Antibody mutations against a Rhizobiaceae DUF3572 domain-containing protein

An aspartate in a loop between helices stands out at this site on the DUF3572 domain-containing protein from Rhizobiaceae: it pairs with two arginines of the starting antibody Fv at once. The heavy chain covers this acidic region, while the light chain lies against a more hydrophobic helical surface.

Target: MQGEADALAIVILTWLGSQPDLMGRFLALTGIDVSALRQAAQEPGFGGGLTGFLMNHEPTLMSFCADNDVTVEFVQSCHRLLTGPTEGVWL

Starting Fv: VH: QVQLVQSGAEVKKPGASVKVSCKGSGYNFTRGIIHWVRQAPGQRLEWIGEIKPSSGDTKYNQKFKGRVTLTVDISASTAYMELSSLRSEDTAVYYCARLQVHRETFSVDIIWGQGTLVTVSS VL: DVVMTQSPLSLPVTPGEPASISCRSSQSVLDLIGFSFLNWYLQKPGQSPQLLIYGASLRASGVPDRFSGSGSGTDFTLKISRVEAEDVGVYYCMQIDFEGRTFGQGTKVEIK

Co-folded model of the target and the binder:
Amino acid sequence: MQGEADALAIVILTWLGSQPDLMGRFLALTGIDVSALRQAAQEPGFGGGLTGFLMNHEPTLMSFCADNDVTVEFVQSCHRLLTGPTEGVWL
Amino acid sequence: QVQLVQSGAEVKKPGASVKVSCKGSGYNFTRGIIHWVRQAPGQRLEWIGEIKPSSGDTKYNQKFKGRVTLTVDISASTAYMELSSLRSEDTAVYYCARLQVHRETFSVDIIWGQGTLVTVSS
Amino acid sequence: DVVMTQSPLSLPVTPGEPASISCRSSQSVLDLIGFSFLNWYLQKPGQSPQLLIYGASLRASGVPDRFSGSGSGTDFTLKISRVEAEDVGVYYCMQIDFEGRTFGQGTKVEIK
């Protein structure tokens, strides 16, 4: 169910919310203006943006996993759910 | 099974220091941020700070900065909270806590220690 | 400094009836990200706190669906659709921001 993947997205956002440097990097890389973040967080693709941010920088991904005691494989699974298998599955 | 087990109750005089321990078991202690929270009698919960066991990195509530030190001993799977220059208003139950993410179903919980009563009296 | 204010502070309830607790933040983190995470905890008599709700509206592991959280900005609500005897205790909201975590003063729920 997508609800579990949405829960991981909230864990990531909470983790970023306690680390201003990482939050700033996320906003810069995604092009989200800080004033628009609340509205962006309600968009369907926002969770995929959060997991994608982690997965695109290995040191950040490993730090997230260590801080929250989750595996890289778990983050990857949630990313697939949040971005949809129909976009990445077809060859 | 993930557990946090804390040291026993302490009675201290004003001006002394106390060091509370929090032993983790059932998981890799280098993983998962450990938070410290206290509760004075009849008062609200109050966040003290957090420590990342893998690096020793800490973050403190500004109210306690300068009086609190958080440390870990990885080989003992134990986190410590030391509070110095004790005052009577530091009388409280002190808790350690950590986030628990269940991998198979991604359900979220917080694992708490049982609490450690610290009494500061003359 | 953020102040979290709960209302009511004492809530006598009759089993089977609904209950509602509100939590208001004196300041929002709107200046940085416009986004505030709010958790709810229950502390049953003689026990450590337990997480009920995180992210304002998500139930923690094992929490019955009679508990629900809502709200945004500075105003948040915890609802219990039908109170049961085991729901007695003190309920706390908590806000997370860049500076740390701030708890409300608590709402004591007890059976009439």

All structures and binding outcomes here are computer predictions, based on a model's assessment of the interface, and none is measured. Antibody residues are labelled heavy or light and numbered sequentially along each chain. Each candidate is made from, and compared with, the template, meaning the best design so far.

1. Problem: What follows from changing L to T at position 30 in light CDR-L1? Solution: This is predicted to diminish binding sharply. Light L30 rests against target R38, and with threonine the complex cannot be modelled reliably. The shorter, more polar side chain may support the loop less well.

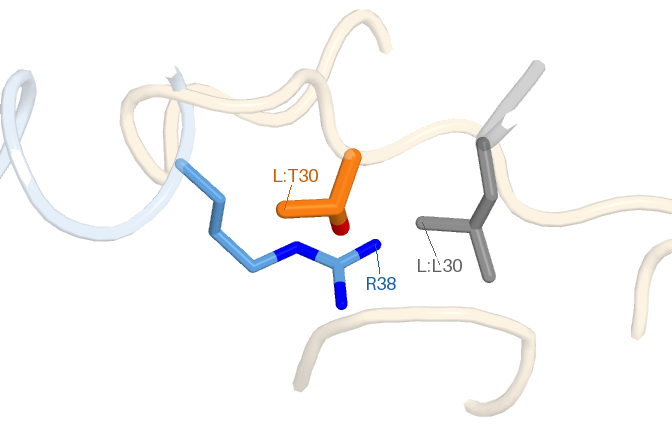
Light L to T at position 30 is overlaid on the template's pose beside target R38, with the old side chain gray, the new one orange and the target blue. The close-ups each come from a single predicted structure, whose polar contacts are dashed; the discussion ignores those that don't recur across predictions.

2. Problem: How does L to W at position 99 in heavy CDR-H3 fare? Solution: Predicted binding diminishes greatly. The leucine fits against target V11 and N68, whereas the candidate finds no dependable placement. The indole is probably too bulky for that space.

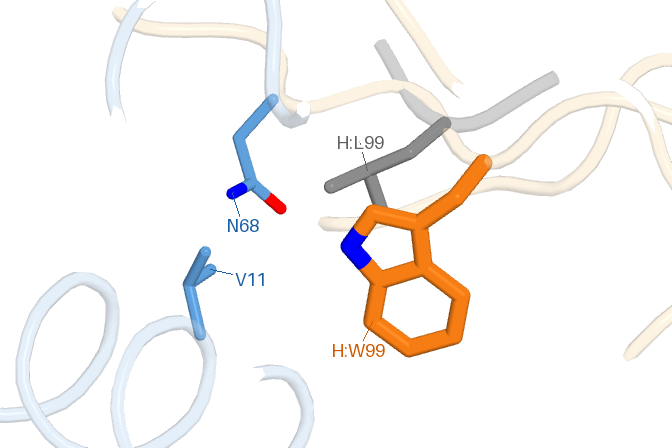
Heavy L to W at position 99 is shown with target V11 and N68.

3. Problem: Light CDR-L1 takes F to W at position 37. What happens? Solution: The mutation is predicted to diminish binding severely. Light F37 lies on target I10, L13 and T14, and tryptophan leaves the binding arrangement uncertain. A close fit against this helix may exclude a larger ring.

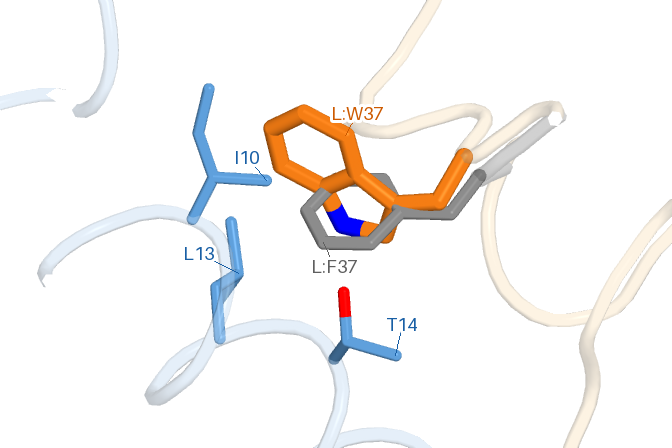
Light F to W at position 37 appears beside target I10, L13 and T14.

4. Problem: What about F to Y at position 37 of the light chain? Solution: This is also predicted to diminish binding, though less drastically. The ring's contacts with target I10, L13 and T14 again give way to an uncertain pose. Tyrosine adds only a hydroxyl, suggesting little tolerance for extra size or polarity.

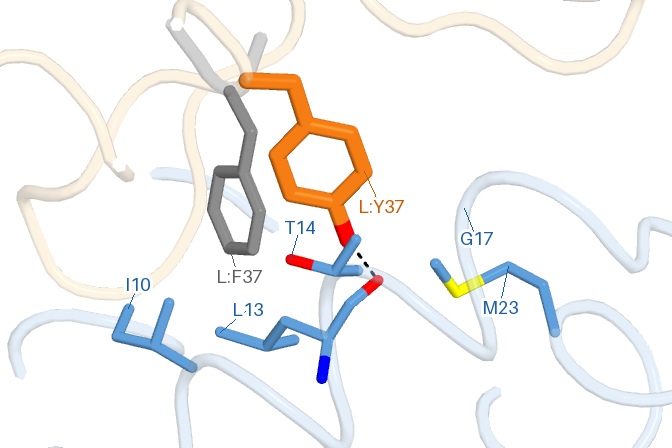
Light F to Y at position 37 is drawn with target I10, L13, T14, G17 and M23.

5. Problem: What does R to F at position 98 do in heavy CDR-H3? Solution: It is predicted to diminish binding steeply. Heavy R98 forms a salt bridge with target D69, and the candidate has no reliable docking position. An uncharged ring cannot replace that pairing, which likely accounts for the loss.

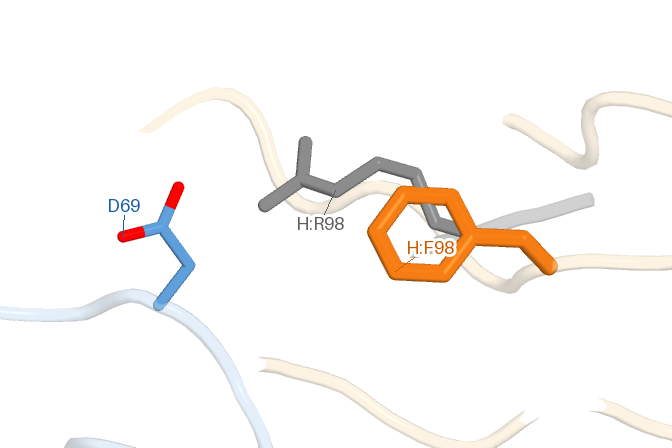
Heavy R to F at position 98 is shown near target D69.

6. Problem: Consider Y to V at position 27 in heavy CDR-H1. How does binding respond? Solution: It is predicted to diminish greatly. The tyrosine only grazes target D69, yet valine leaves the complex poorly defined. So slight a contact does not explain the result; the ring may brace its own loop.

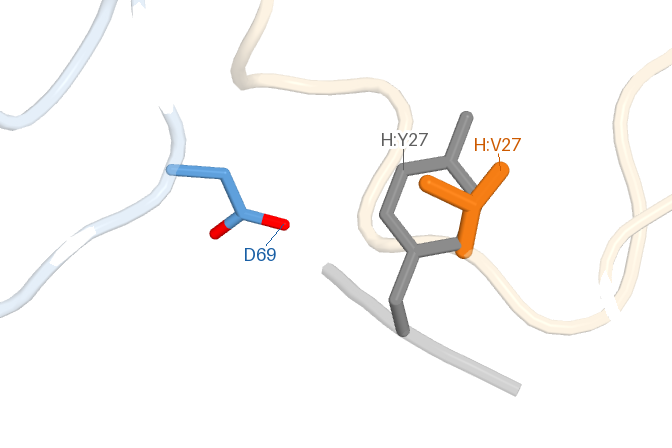
Heavy Y to V at position 27 appears with target D69.

7. Problem: What comes of V to N at position 101 in heavy CDR-H3? Solution: Computed binding diminishes sharply. Valine nestles against target V70 and F74, while no trustworthy pose emerges with asparagine. A polar amide presumably suits these hydrophobic neighbours poorly.

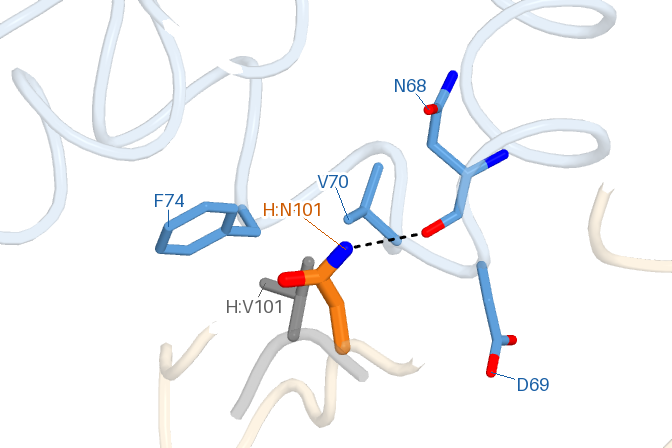
Heavy V to N at position 101 is drawn with target N68, D69, V70 and F74.

8. Problem: How does G to L at position 32 in heavy CDR-H1 compare? Solution: Leucine is predicted to diminish binding severely. The glycine makes a backbone-to-backbone hydrogen bond with target A66, and the candidate cannot be placed with confidence. This close approach may need glycine's small size or flexibility.

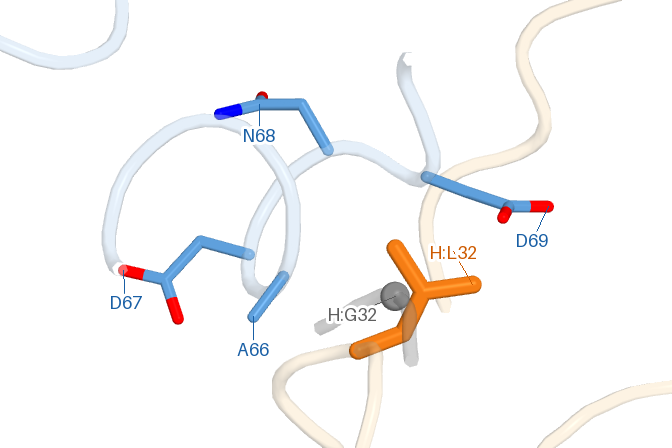
Heavy G to L at position 32 is shown beside target A66 through D69.

9. Problem: Light CDR-L3 takes F to E at position 98. What is the effect? Solution: Binding is predicted to diminish greatly. Light F98 touches target G17, S18, P20 and M23, and shares a backbone hydrogen bond with G17. Glutamate yields no convincing pose, plausibly because a carboxylate cannot replace the ring's broad nonpolar surface.

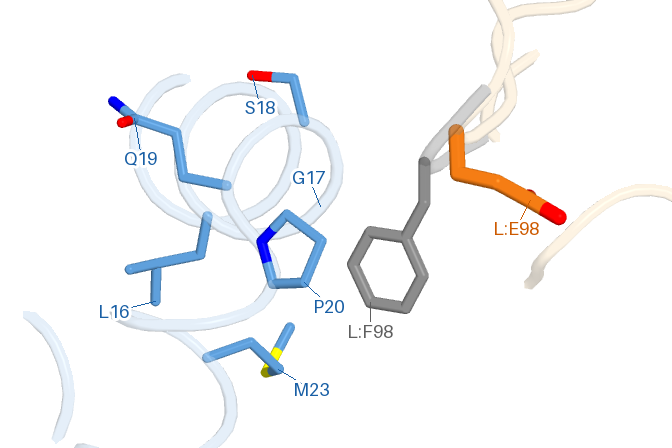
Light F to E at position 98 appears with target L16 through P20 and M23.

10. Problem: What follows from R to G at position 98 of the heavy chain? Solution: Predicted binding diminishes steeply. The side chain that pairs with target D69 is gone, and the pose is uncertain. With both glycine and phenylalanine faring badly, the missing positive charge is the likely common cause.

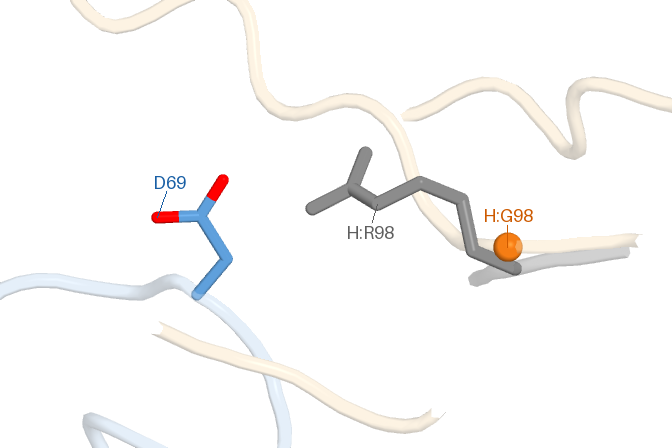
Heavy R to G at position 98 is overlaid on the template's pose near target D69.

11. Problem: How does I to H at position 33 in heavy CDR-H1 fare? Solution: It is predicted to diminish binding sharply, so the starting Fv remains the template. Isoleucine presses against target D67 while their backbones hydrogen-bond. Histidine gives no dependable arrangement; its flat, polar ring may disturb that alignment.

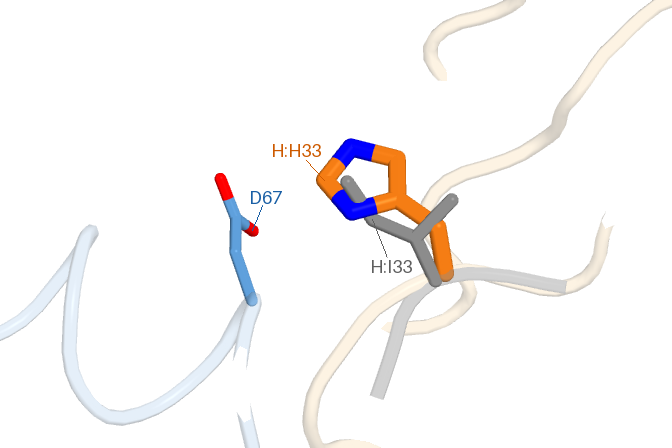
Heavy I to H at position 33 is overlaid on the template's pose beside target D67.

12. Problem: What does A to V at position 56 do in light CDR-L2? Solution: It is predicted to boost binding, and this candidate becomes the template. Neither residue touches the target consistently. Elsewhere, light L30 loses contact with target R38, and light F98 with target M23. These changes do not explain the gain, though valine might improve packing within the antibody.

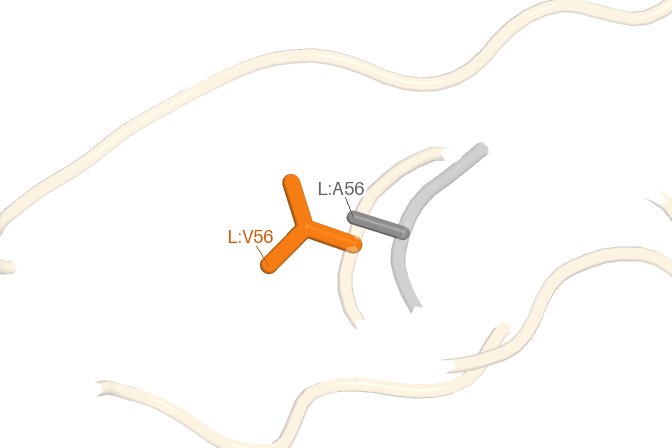
Light A to V at position 56 is shown with no target residue near enough to draw.

13. Problem: Heavy CDR-H3 takes F to P at position 106. What happens? Solution: Proline is predicted to boost binding and joins light V56 in the template. Phenylalanine contacts target E4, F74 and L81, whereas proline makes no lasting contact in this candidate. The benefit may instead come from proline restricting the loop's shape.

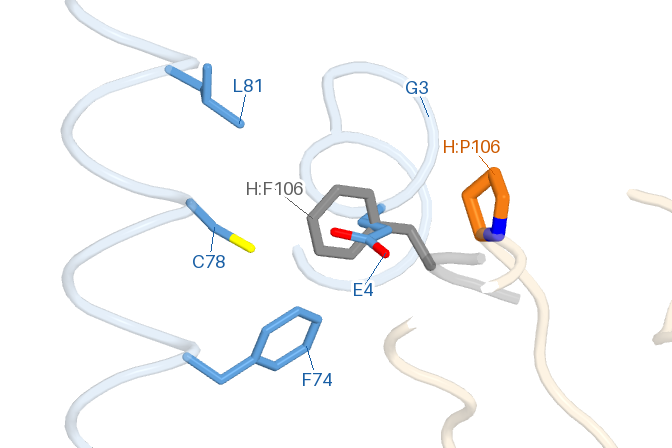
Heavy F to P at position 106 appears with target G3, E4, F74, C78 and L81.

14. Problem: What about G to N at position 32 of the heavy chain? Solution: This is predicted to diminish binding greatly, and the template keeps glycine. Asparagine retains the backbone bond to target A66 and adds contacts with N68 and D69, while light F35 reaches target G17. As with leucine, crowding or backbone strain may be responsible, outweighing the added contacts.

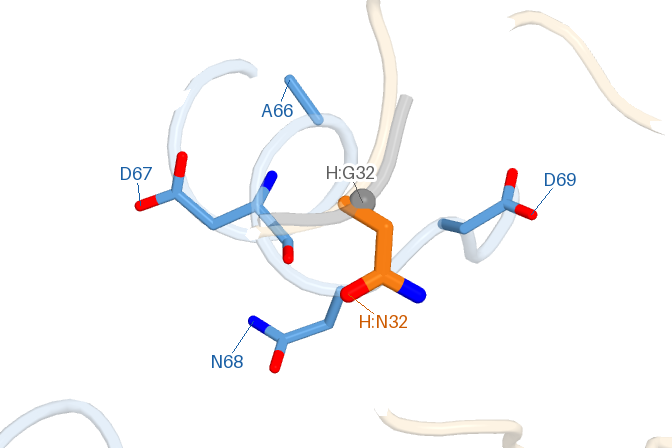
Heavy G to N at position 32 is drawn beside target A66 through D69.

15. Problem: How does E to R at position 104 in heavy CDR-H3 compare? Solution: Predicted binding is essentially unchanged, and the template stays. Glutamate only brushes target E4, while arginine hydrogen-bonds to it through its own backbone. No salt bridge appears, which may be why reversing the charge matters little.

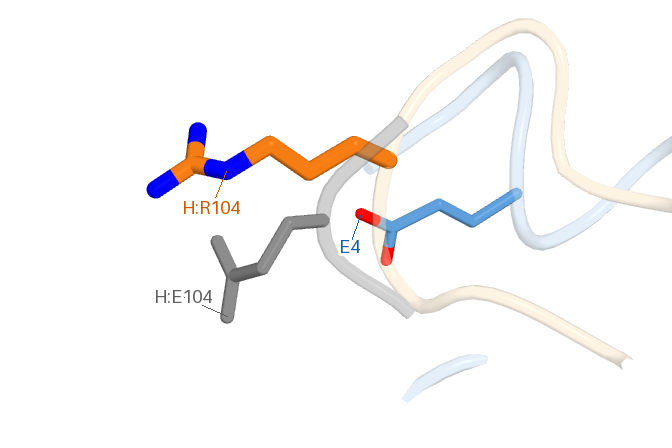
Heavy E to R at position 104 is shown with target E4.

16. Problem: What comes of R to E at position 103 in heavy CDR-H3? Solution: The mutation is predicted to boost binding and is kept. Arginine leans on target F74. Glutamate preserves that contact, touches target T71 and hydrogen-bonds to both its backbone and side chain, while heavy P106 gains contact with target F74. The carboxylate can accept hydrogen bonds that arginine cannot, which probably anchors the loop.

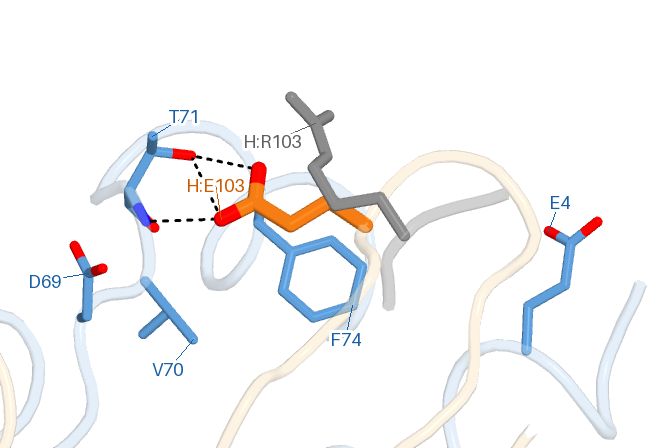
Heavy R to E at position 103 appears with target E4, D69, V70, T71 and F74.

The best design overall combines light V56, heavy P106 and heavy E103. Together they are predicted to boost binding greatly over the start, with a confidently modelled interface.

Final Fv: VH: QVQLVQSGAEVKKPGASVKVSCKGSGYNFTRGIIHWVRQAPGQRLEWIGEIKPSSGDTKYNQKFKGRVTLTVDISASTAYMELSSLRSEDTAVYYCARLQVHEETPSVDIIWGQGTLVTVSS VL: DVVMTQSPLSLPVTPGEPASISCRSSQSVLDLIGFSFLNWYLQKPGQSPQLLIYGVSLRASGVPDRFSGSGSGTDFTLKISRVEAEDVGVYYCMQIDFEGRTFGQGTKVEIK

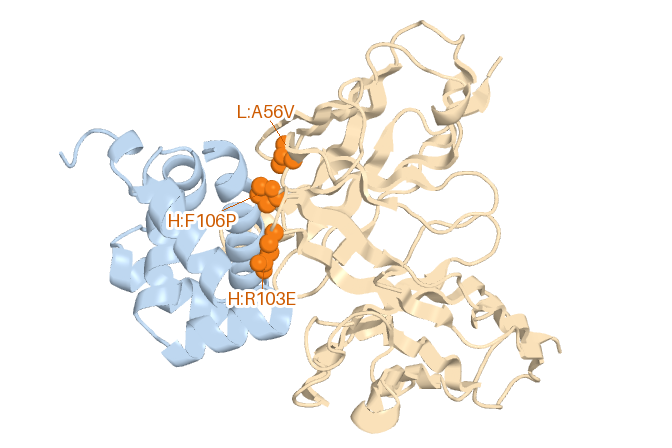
The whole final complex shows the target in pale blue and the antibody in pale orange, with the mutated side chains as orange spheres.

Around the target's acidic loop, the predictions favor positive charge: heavy R31 and R98 pair with target D69, and heavy K52 with target D67. They also favor glycine at heavy 32 and isoleucine at heavy 33, where the backbones meet, and moderate aliphatic side chains at heavy 99 and 101, against target N68, V70 and F74. Heavy 103 benefits from a hydrogen-bond acceptor facing target T71.

On the helical surface, the predictions favor phenylalanine at light 37, over target L13, T14 and G17, and at light 98, beside target S18 and P20. Heavy Y27, light L30 and light V56 are preferred, possibly for loop support, as is heavy P106, which ends up against target E4 and F74. The changes to avoid are extra bulk at heavy 32, heavy 99 or light 37, polar replacements at hydrophobic contacts, and loss of the charge at heavy 98.